# Side-chain replacements in a minibinder for a DinB-like protein

Target, a DinB-like domain-containing protein from a Saprospirales bacterium: MLLPFEAIIVNRRIFLSMLENYSLEQLNFIPKGYSNNIFWNIAHSVASMQLLVYSLSNSNWRIPKEIVKGYRNGTRPDRLYTQEEVDAVKSILVSSAEQCEKDYNDGYFGDYKGFSTATGFDMNSIEDAINFNLYHEGLHMGYILAIKRFLADIV

Starting binder, 67 residues: SELLRELSKAKGQDADSRADFYASVFYNYGKKHGMSPEEIKALIADTLEGEDRELTLEAIDSYLYFI

The site on the target includes a hydrophobic patch (Leu51, Leu52, Leu56, Phe115, Phe132), a polar loop from Asn58 to Trp61, and the basic residues Lys65, Lys69, Arg72 and Lys113. The binder meets it mainly through its second and fourth helices, the loop after its first helix, and its C-terminal tail.

All structures here are generated by a model, and the effects on binding are predicted from them, not measured. Each candidate carries replacements in the binder and is compared with the incumbent, the best design up to that point.

## K11M and D20S

Together, K11M and D20S are predicted to improve binding, and this candidate becomes the incumbent. In the binder's second helix, Ser20 keeps Asp20's hydrogen bond to target Ser55 and its packing on Trp61, but gives up the salt bridge to Arg72. Met11 only grazes target Asn58, where Lys11 packed. Binder residues 13, 14 and 17 gain contacts with target Asn58 or Asn60, suggesting a closer fit along that loop, though neither replacement can be credited alone.

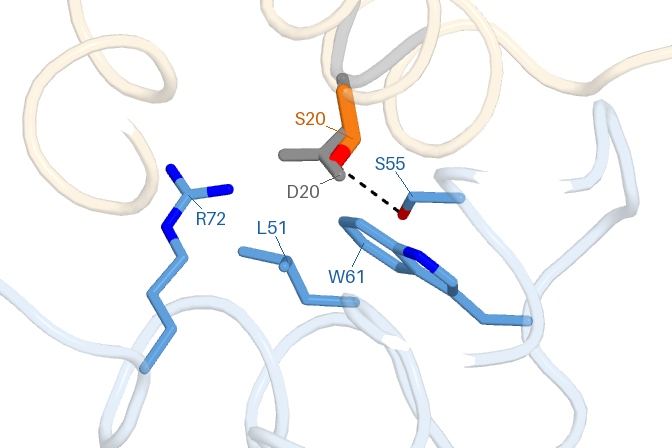
D20S near target Leu51, Ser55, Trp61 and Arg72, with the old side chain gray, the new one orange and target residues blue. These views use one predicted model apiece and draw its polar contacts as dashes; some don't hold up in repeat predictions, and the text doesn't count them.

## L64A

L64A is predicted to impair binding and is discarded. Neither side chain at this fourth-helix position steadily touches the target, yet binder Phe66 loses its backbone hydrogen bond with target Ala118. Leucine may support the binder's own fold and so help position the tail.

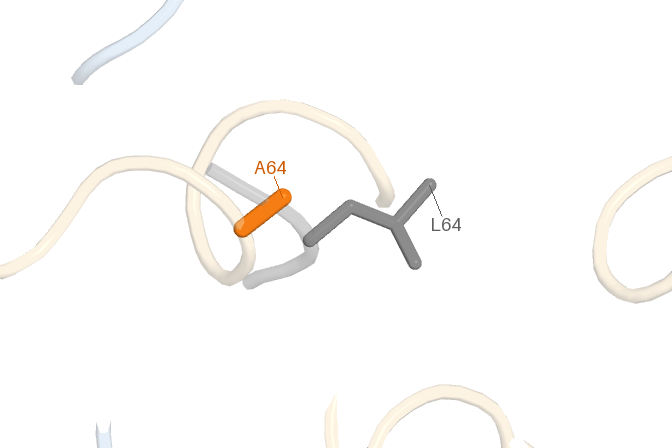
L64A, with no target residue close enough to be drawn.

## F21D

A large predicted loss of binding follows F21D, so the incumbent stays. Binder Phe21, in the second helix, packs against target Asn58; with aspartate, the complex cannot be modelled reliably. A short, charged side chain probably cannot replace the ring's broad surface.

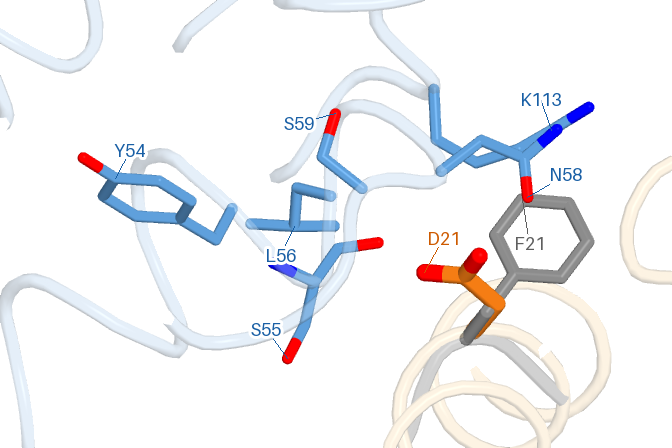
F21D overlaid on the earlier design's pose, near target Ser55, Leu56, Asn58 and Lys113.

## L55I and I67V

The pair L55I and I67V is predicted to diminish binding and is not kept. Terminal Ile67 packs on target Thr119 and hydrogen-bonds to it through the backbone, whereas the smaller valine only brushes that region. In the fourth helix, Ile55 loses leucine's faint contact with target Lys69. Binder Gln13 also lets go of target Asn58. Either replacement could be responsible.

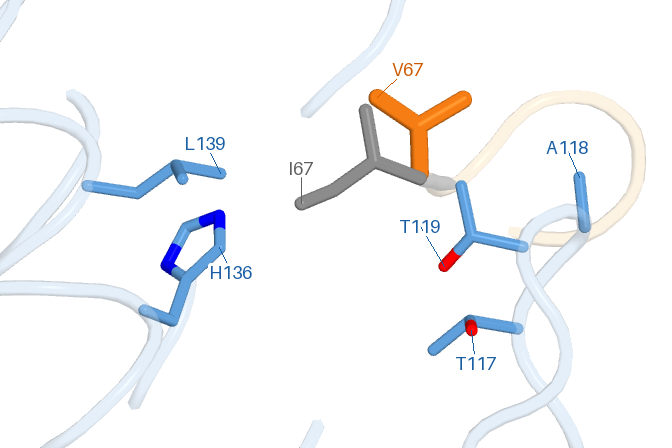
I67V beside target Thr117, Ala118 and Thr119.

## F21Y

F21Y is predicted to boost binding and is carried forward. Binder Tyr21 packs on target Asn58 just as phenylalanine did, while binder Val25 loses contact with target Lys113. A hydroxyl may suit these polar surroundings, but no new hydrogen bond appears, and the contacts do not explain the gain.

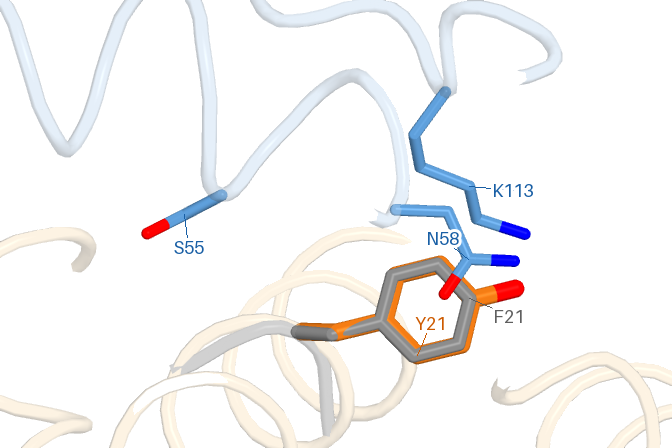
F21Y with target Ser55, Asn58 and Lys113.

## Y63H

With Y63H, binding is predicted to diminish sharply, and the incumbent stands. Tyr63 reaches from the binder's fourth helix to target Leu51, Leu56 and Phe115. Histidine retains Leu51 and Phe115 but misses Leu56. Its smaller, more polar ring probably covers this hydrophobic patch less well.

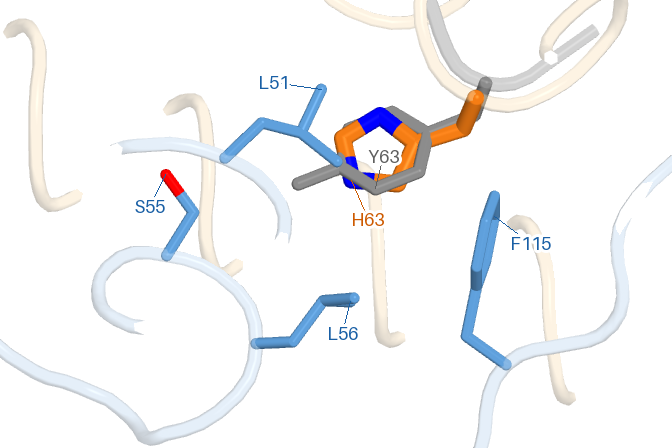
Y63H among target Leu51, Ser55, Leu56 and Phe115.

## Q13L, F66S and I67H

Combining Q13L, F66S and I67H is predicted to impair binding severely, and all are dropped. No dependable pose emerges. In the incumbent, Gln13 lies along the target's Asn58 loop, Ile67 makes a backbone hydrogen bond to target Thr119, and Phe66 packs against target Leu51, Leu52, Phe115, Phe132 and His136. Trading that ring for serine is a plausible cause, although it is not tested alone.

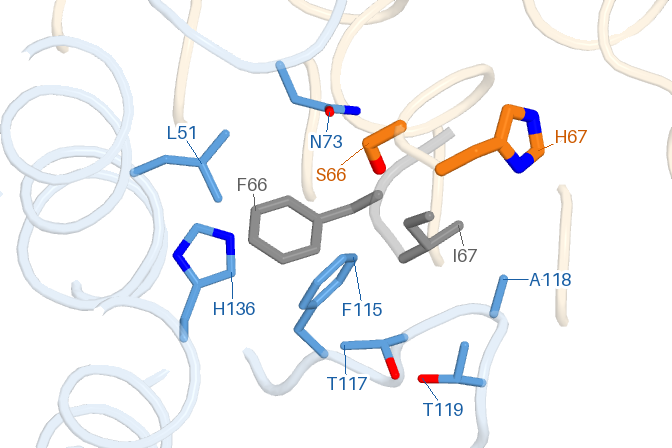
F66S and I67H overlaid on the earlier design's pose, near target Leu51, Phe115, Thr119 and His136.

## Y21L

Y21L is predicted to diminish binding greatly and is set aside. Binder Leu21 still packs on target Asn58 and adds Ser55, but binder Met11 and Gln13 lose their hydrogen bonds to Asn58. Hydrophobicity alone seems insufficient; a flat ring may help seat the neighboring binder loop.

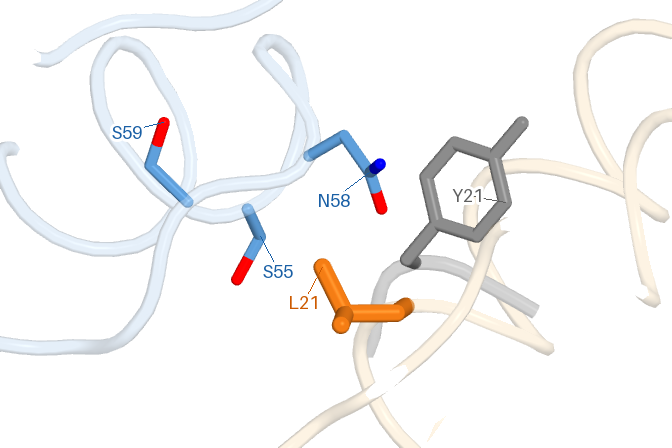
Y21L next to target Ser55, Asn58 and Ser59.

## A10S, G12R and Y21F

The candidate with A10S, G12R and Y21F is predicted to impair binding markedly and is rejected. Binder Ser10 skims target Asn58 as alanine did, and Phe21 still packs there, but Gln13 no longer does. Arg12 loses glycine's light contact with target Asn60. Reverting position 21 undoes an earlier gain, and removing glycine may also strain the binder's loop.

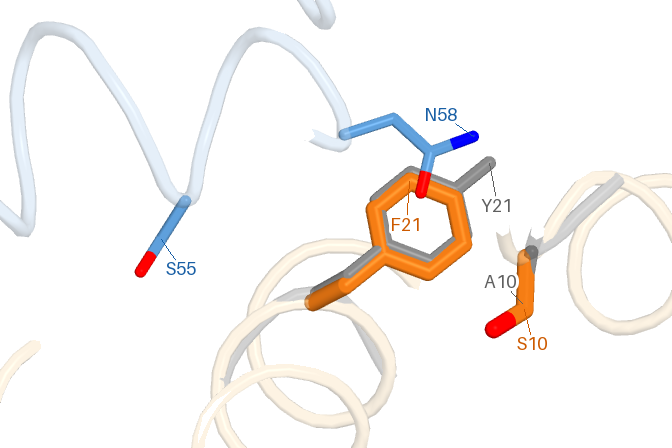
Y21F and A10S near target Ser55 and Asn58.

## A10I, L55I and E58K

A10I, L55I and E58K together are predicted to diminish binding steeply, leaving the incumbent in place. Glu58, in the binder's fourth helix, forms a salt bridge with target Lys69 and a backbone hydrogen bond to Arg72. Lysine loses both and brings positive charge to a basic region, a likely penalty. Neither new isoleucine steadily touches the target, and the binder's contacts with target Asn58 and Asn60 thin out, so the cause may be shared.

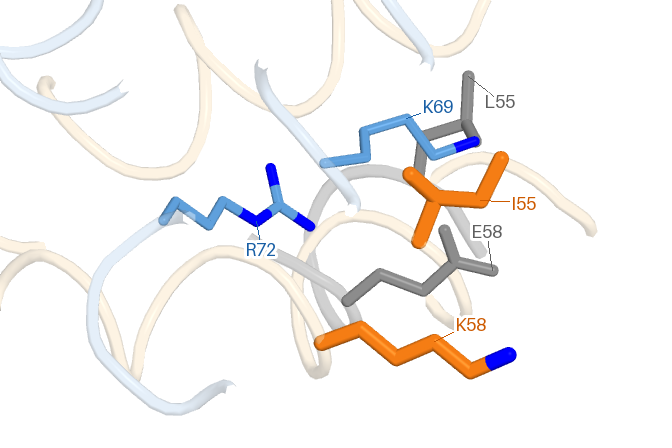
E58K and L55I with target Lys69 and Arg72.

## S62A

S62A is predicted to leave binding about the same and is not adopted. Ser62, in the binder's fourth helix, packs on target Asn73 and hydrogen-bonds to its backbone; alanine packs on Arg72 instead. That hydrogen bond therefore appears dispensable.

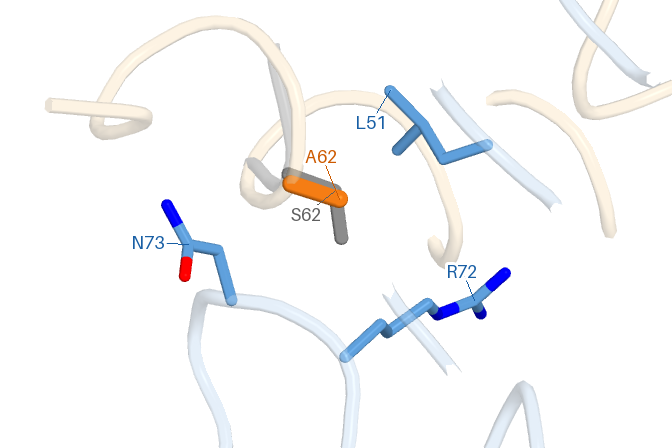
S62A near target Leu51, Arg72 and Asn73.

## F66Q

Binding is predicted to diminish with F66Q, so phenylalanine stays in the binder's tail. Glutamine packs on target Phe115 and Thr117 and hydrogen-bonds to the Ala118 backbone, but abandons Leu51, Leu52, Phe132 and His136. A flexible amide seems a poor substitute for a ring in this largely nonpolar pocket.

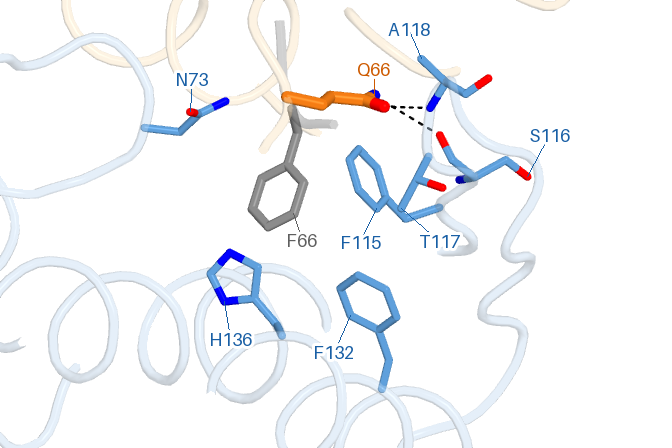
F66Q with target Phe115, Thr117, Ala118, Phe132 and His136.

## Q13L, S24A and N28D

Q13L, S24A and N28D are jointly predicted to improve binding, giving a new incumbent. In the binder's second helix, Asp28 exchanges a hydrogen bond to the target's Gly114 backbone for packing and a salt bridge with Lys113. Leu13 keeps glutamine's packing on target Asn58, Ser59 and Asn60 without its hydrogen bond. Ala24, like serine, scarcely reaches target Leu56 and Lys113. The new charge pair is a reasonable explanation, but its share is not isolated.

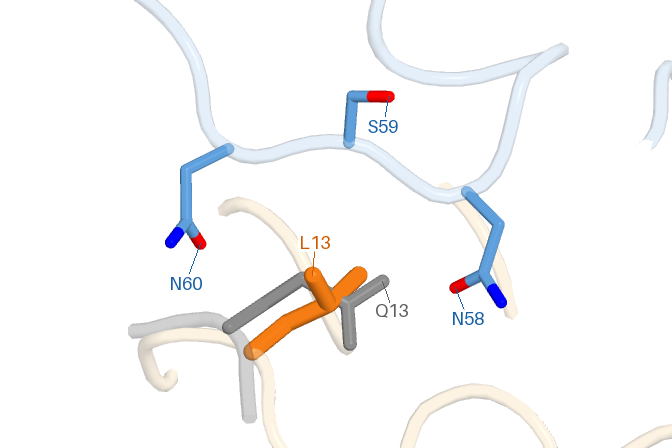
Q13L along target Asn58, Ser59 and Asn60.

## A59I and I67V

A59I with I67V is predicted to impair binding strongly, and neither is retained. Binder Ala59 lightly touches target Arg72, whereas isoleucine packs on Leu51, Trp61 and Arg72. Val67 packs on target Thr119 but lacks isoleucine's backbone hydrogen bond to it. Binder Glu58 loses its salt bridge to target Lys69, so the added bulk at 59 may displace the fourth helix.

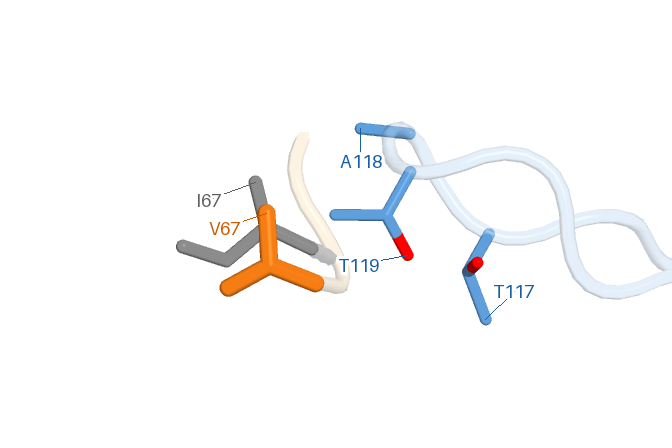
I67V against target Thr117, Ala118 and Thr119.

## L13M, Y21E and S62D

For L13M, Y21E and S62D, the prediction is greatly diminished binding, and the incumbent is unchanged. The candidate has no trustworthy pose. The replaced residues had packed on the target's Asn58 loop (Leu13, Tyr21) and on Arg72 and Asn73 (Ser62). An acid at binder position 21 echoes F21D, though the other replacements may contribute.

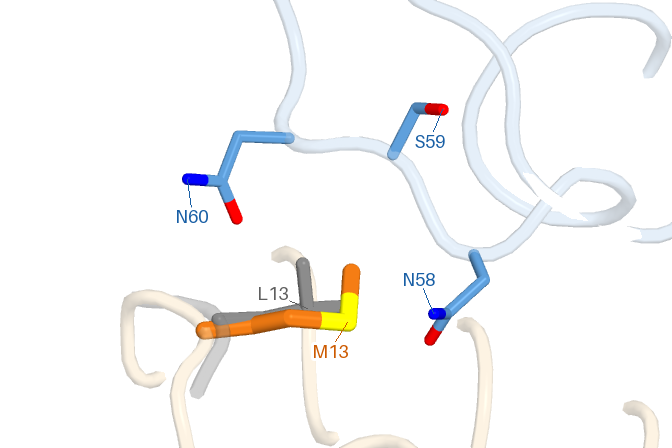
L13M by target Asn58, Ser59 and Asn60.

## K9T

K9T is predicted to boost binding, and the candidate takes over as incumbent. Binder Lys9, in the first helix, hydrogen-bonds to target Asn58 through its backbone. Threonine preserves that bond and adds one from its side chain. The short hydroxyl-bearing residue appears well placed to pair with Asn58.

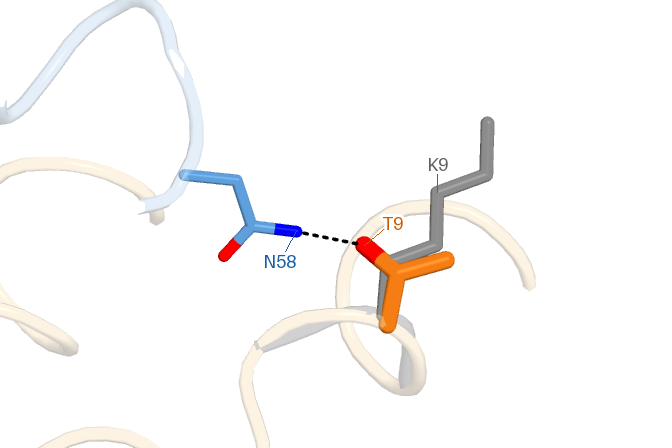
K9T beside target Asn58.

## D28L and A59Q

D28L plus A59Q is predicted to diminish binding substantially and goes no further. Binder Leu28 packs on target Lys113 but cannot form aspartate's salt bridge. Gln59 merely brushes target Trp61, Lys69 and Arg72, while binder Tyr63 loses target Leu51 and Ser62 stops packing on Asn73. Both the missing charge and the extra bulk could matter.

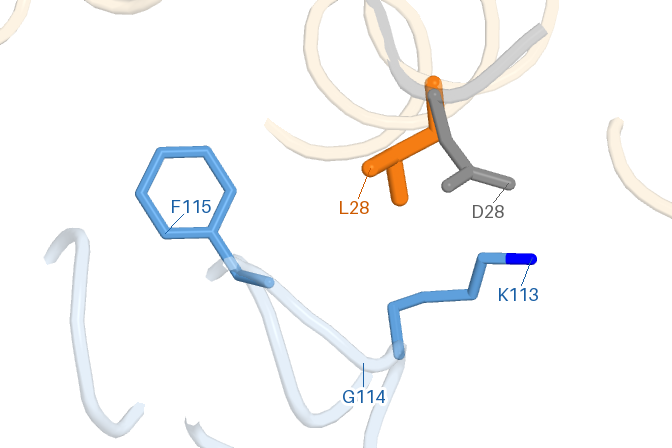
D28L near target Lys113, Gly114 and Phe115.

## A24M and F66W

Introducing A24M and F66W is predicted to impair binding, so the incumbent holds. Binder Met24 packs on target Leu56, Lys113 and Phe115, going beyond alanine's light touch. Trp66 gains target Ser48 but loses Phe132, His136 and the backbone hydrogen bond with Ala118. Binder Ile67 also loses its bond to target Thr119. The larger ring may unseat the tail, although methionine's effect cannot be separated.

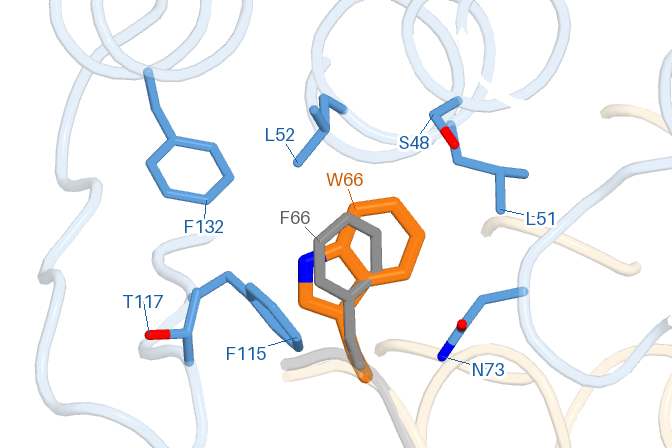
F66W among target Ser48, Leu51, Leu52, Phe115 and Phe132.

## S62G

S62G is predicted to diminish binding and is declined. Glycine makes a backbone hydrogen bond with target Asn73 but loses serine's packing on Arg72 and Asn73. Binder Tyr63 also loses target Leu51. Since alanine was tolerated earlier, the cost probably reflects lost packing or a looser helix more than the missing hydroxyl.

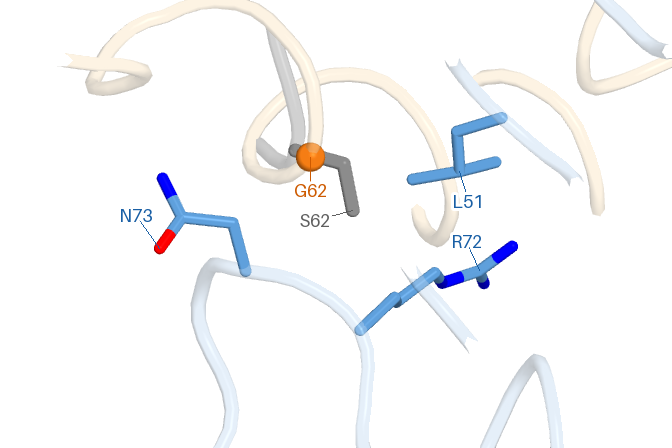
S62G with target Leu51, Arg72 and Asn73.

## The best design and what the target favors

Best design overall: SELLRELSTAMGLDADSRASYYAAVFYDYGKKHGMSPEEIKALIADTLEGEDRELTLEAIDSYLYFI

It carries K9T, K11M, Q13L, D20S, F21Y, S24A and N28D. Its interface is modelled with confidence, and it is predicted to bind far better than the starting design.

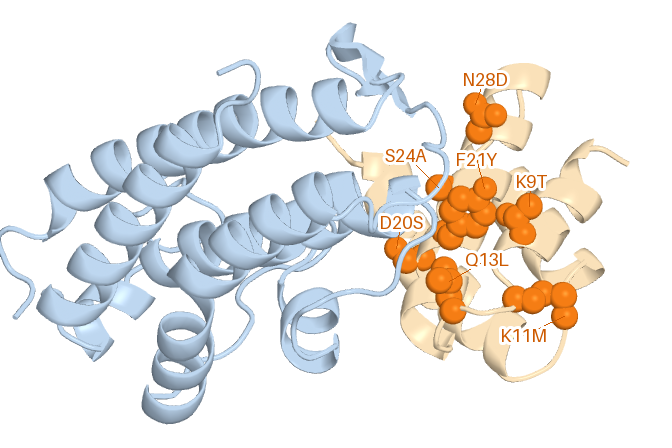
The whole final complex, with the target pale blue, the binder pale orange and side chains that differ from the start as orange spheres.

The predictions favor aromatic residues at three binder positions. Tyr63 and Phe66 cover the target's hydrophobic patch, and Tyr21 lies against target Asn58, where tyrosine is preferred to phenylalanine. Around that target loop, they favor binder Thr9 as a hydrogen-bond partner and accommodate Leu13 for packing and Ser20 for bonding to target Ser55.

Acidic binder residues complement the target's lysines: Asp16 pairs with Lys65 and Lys69, Glu58 with Lys69, and Glu6 and Asp28 with Lys113. The support for Asp28 and Glu58 comes from combined replacements, and Glu6 and Asp16 are never varied. In the fourth helix, the predictions favor serine or alanine at 62 and leucine over alanine at 64.

They disfavor aspartate or leucine at 21, histidine at 63, glutamine at 66, and glycine at 62. On the less direct evidence of combined replacements, they also argue against lysine at 58, bulk at 59, tryptophan at 66 and valine at 67.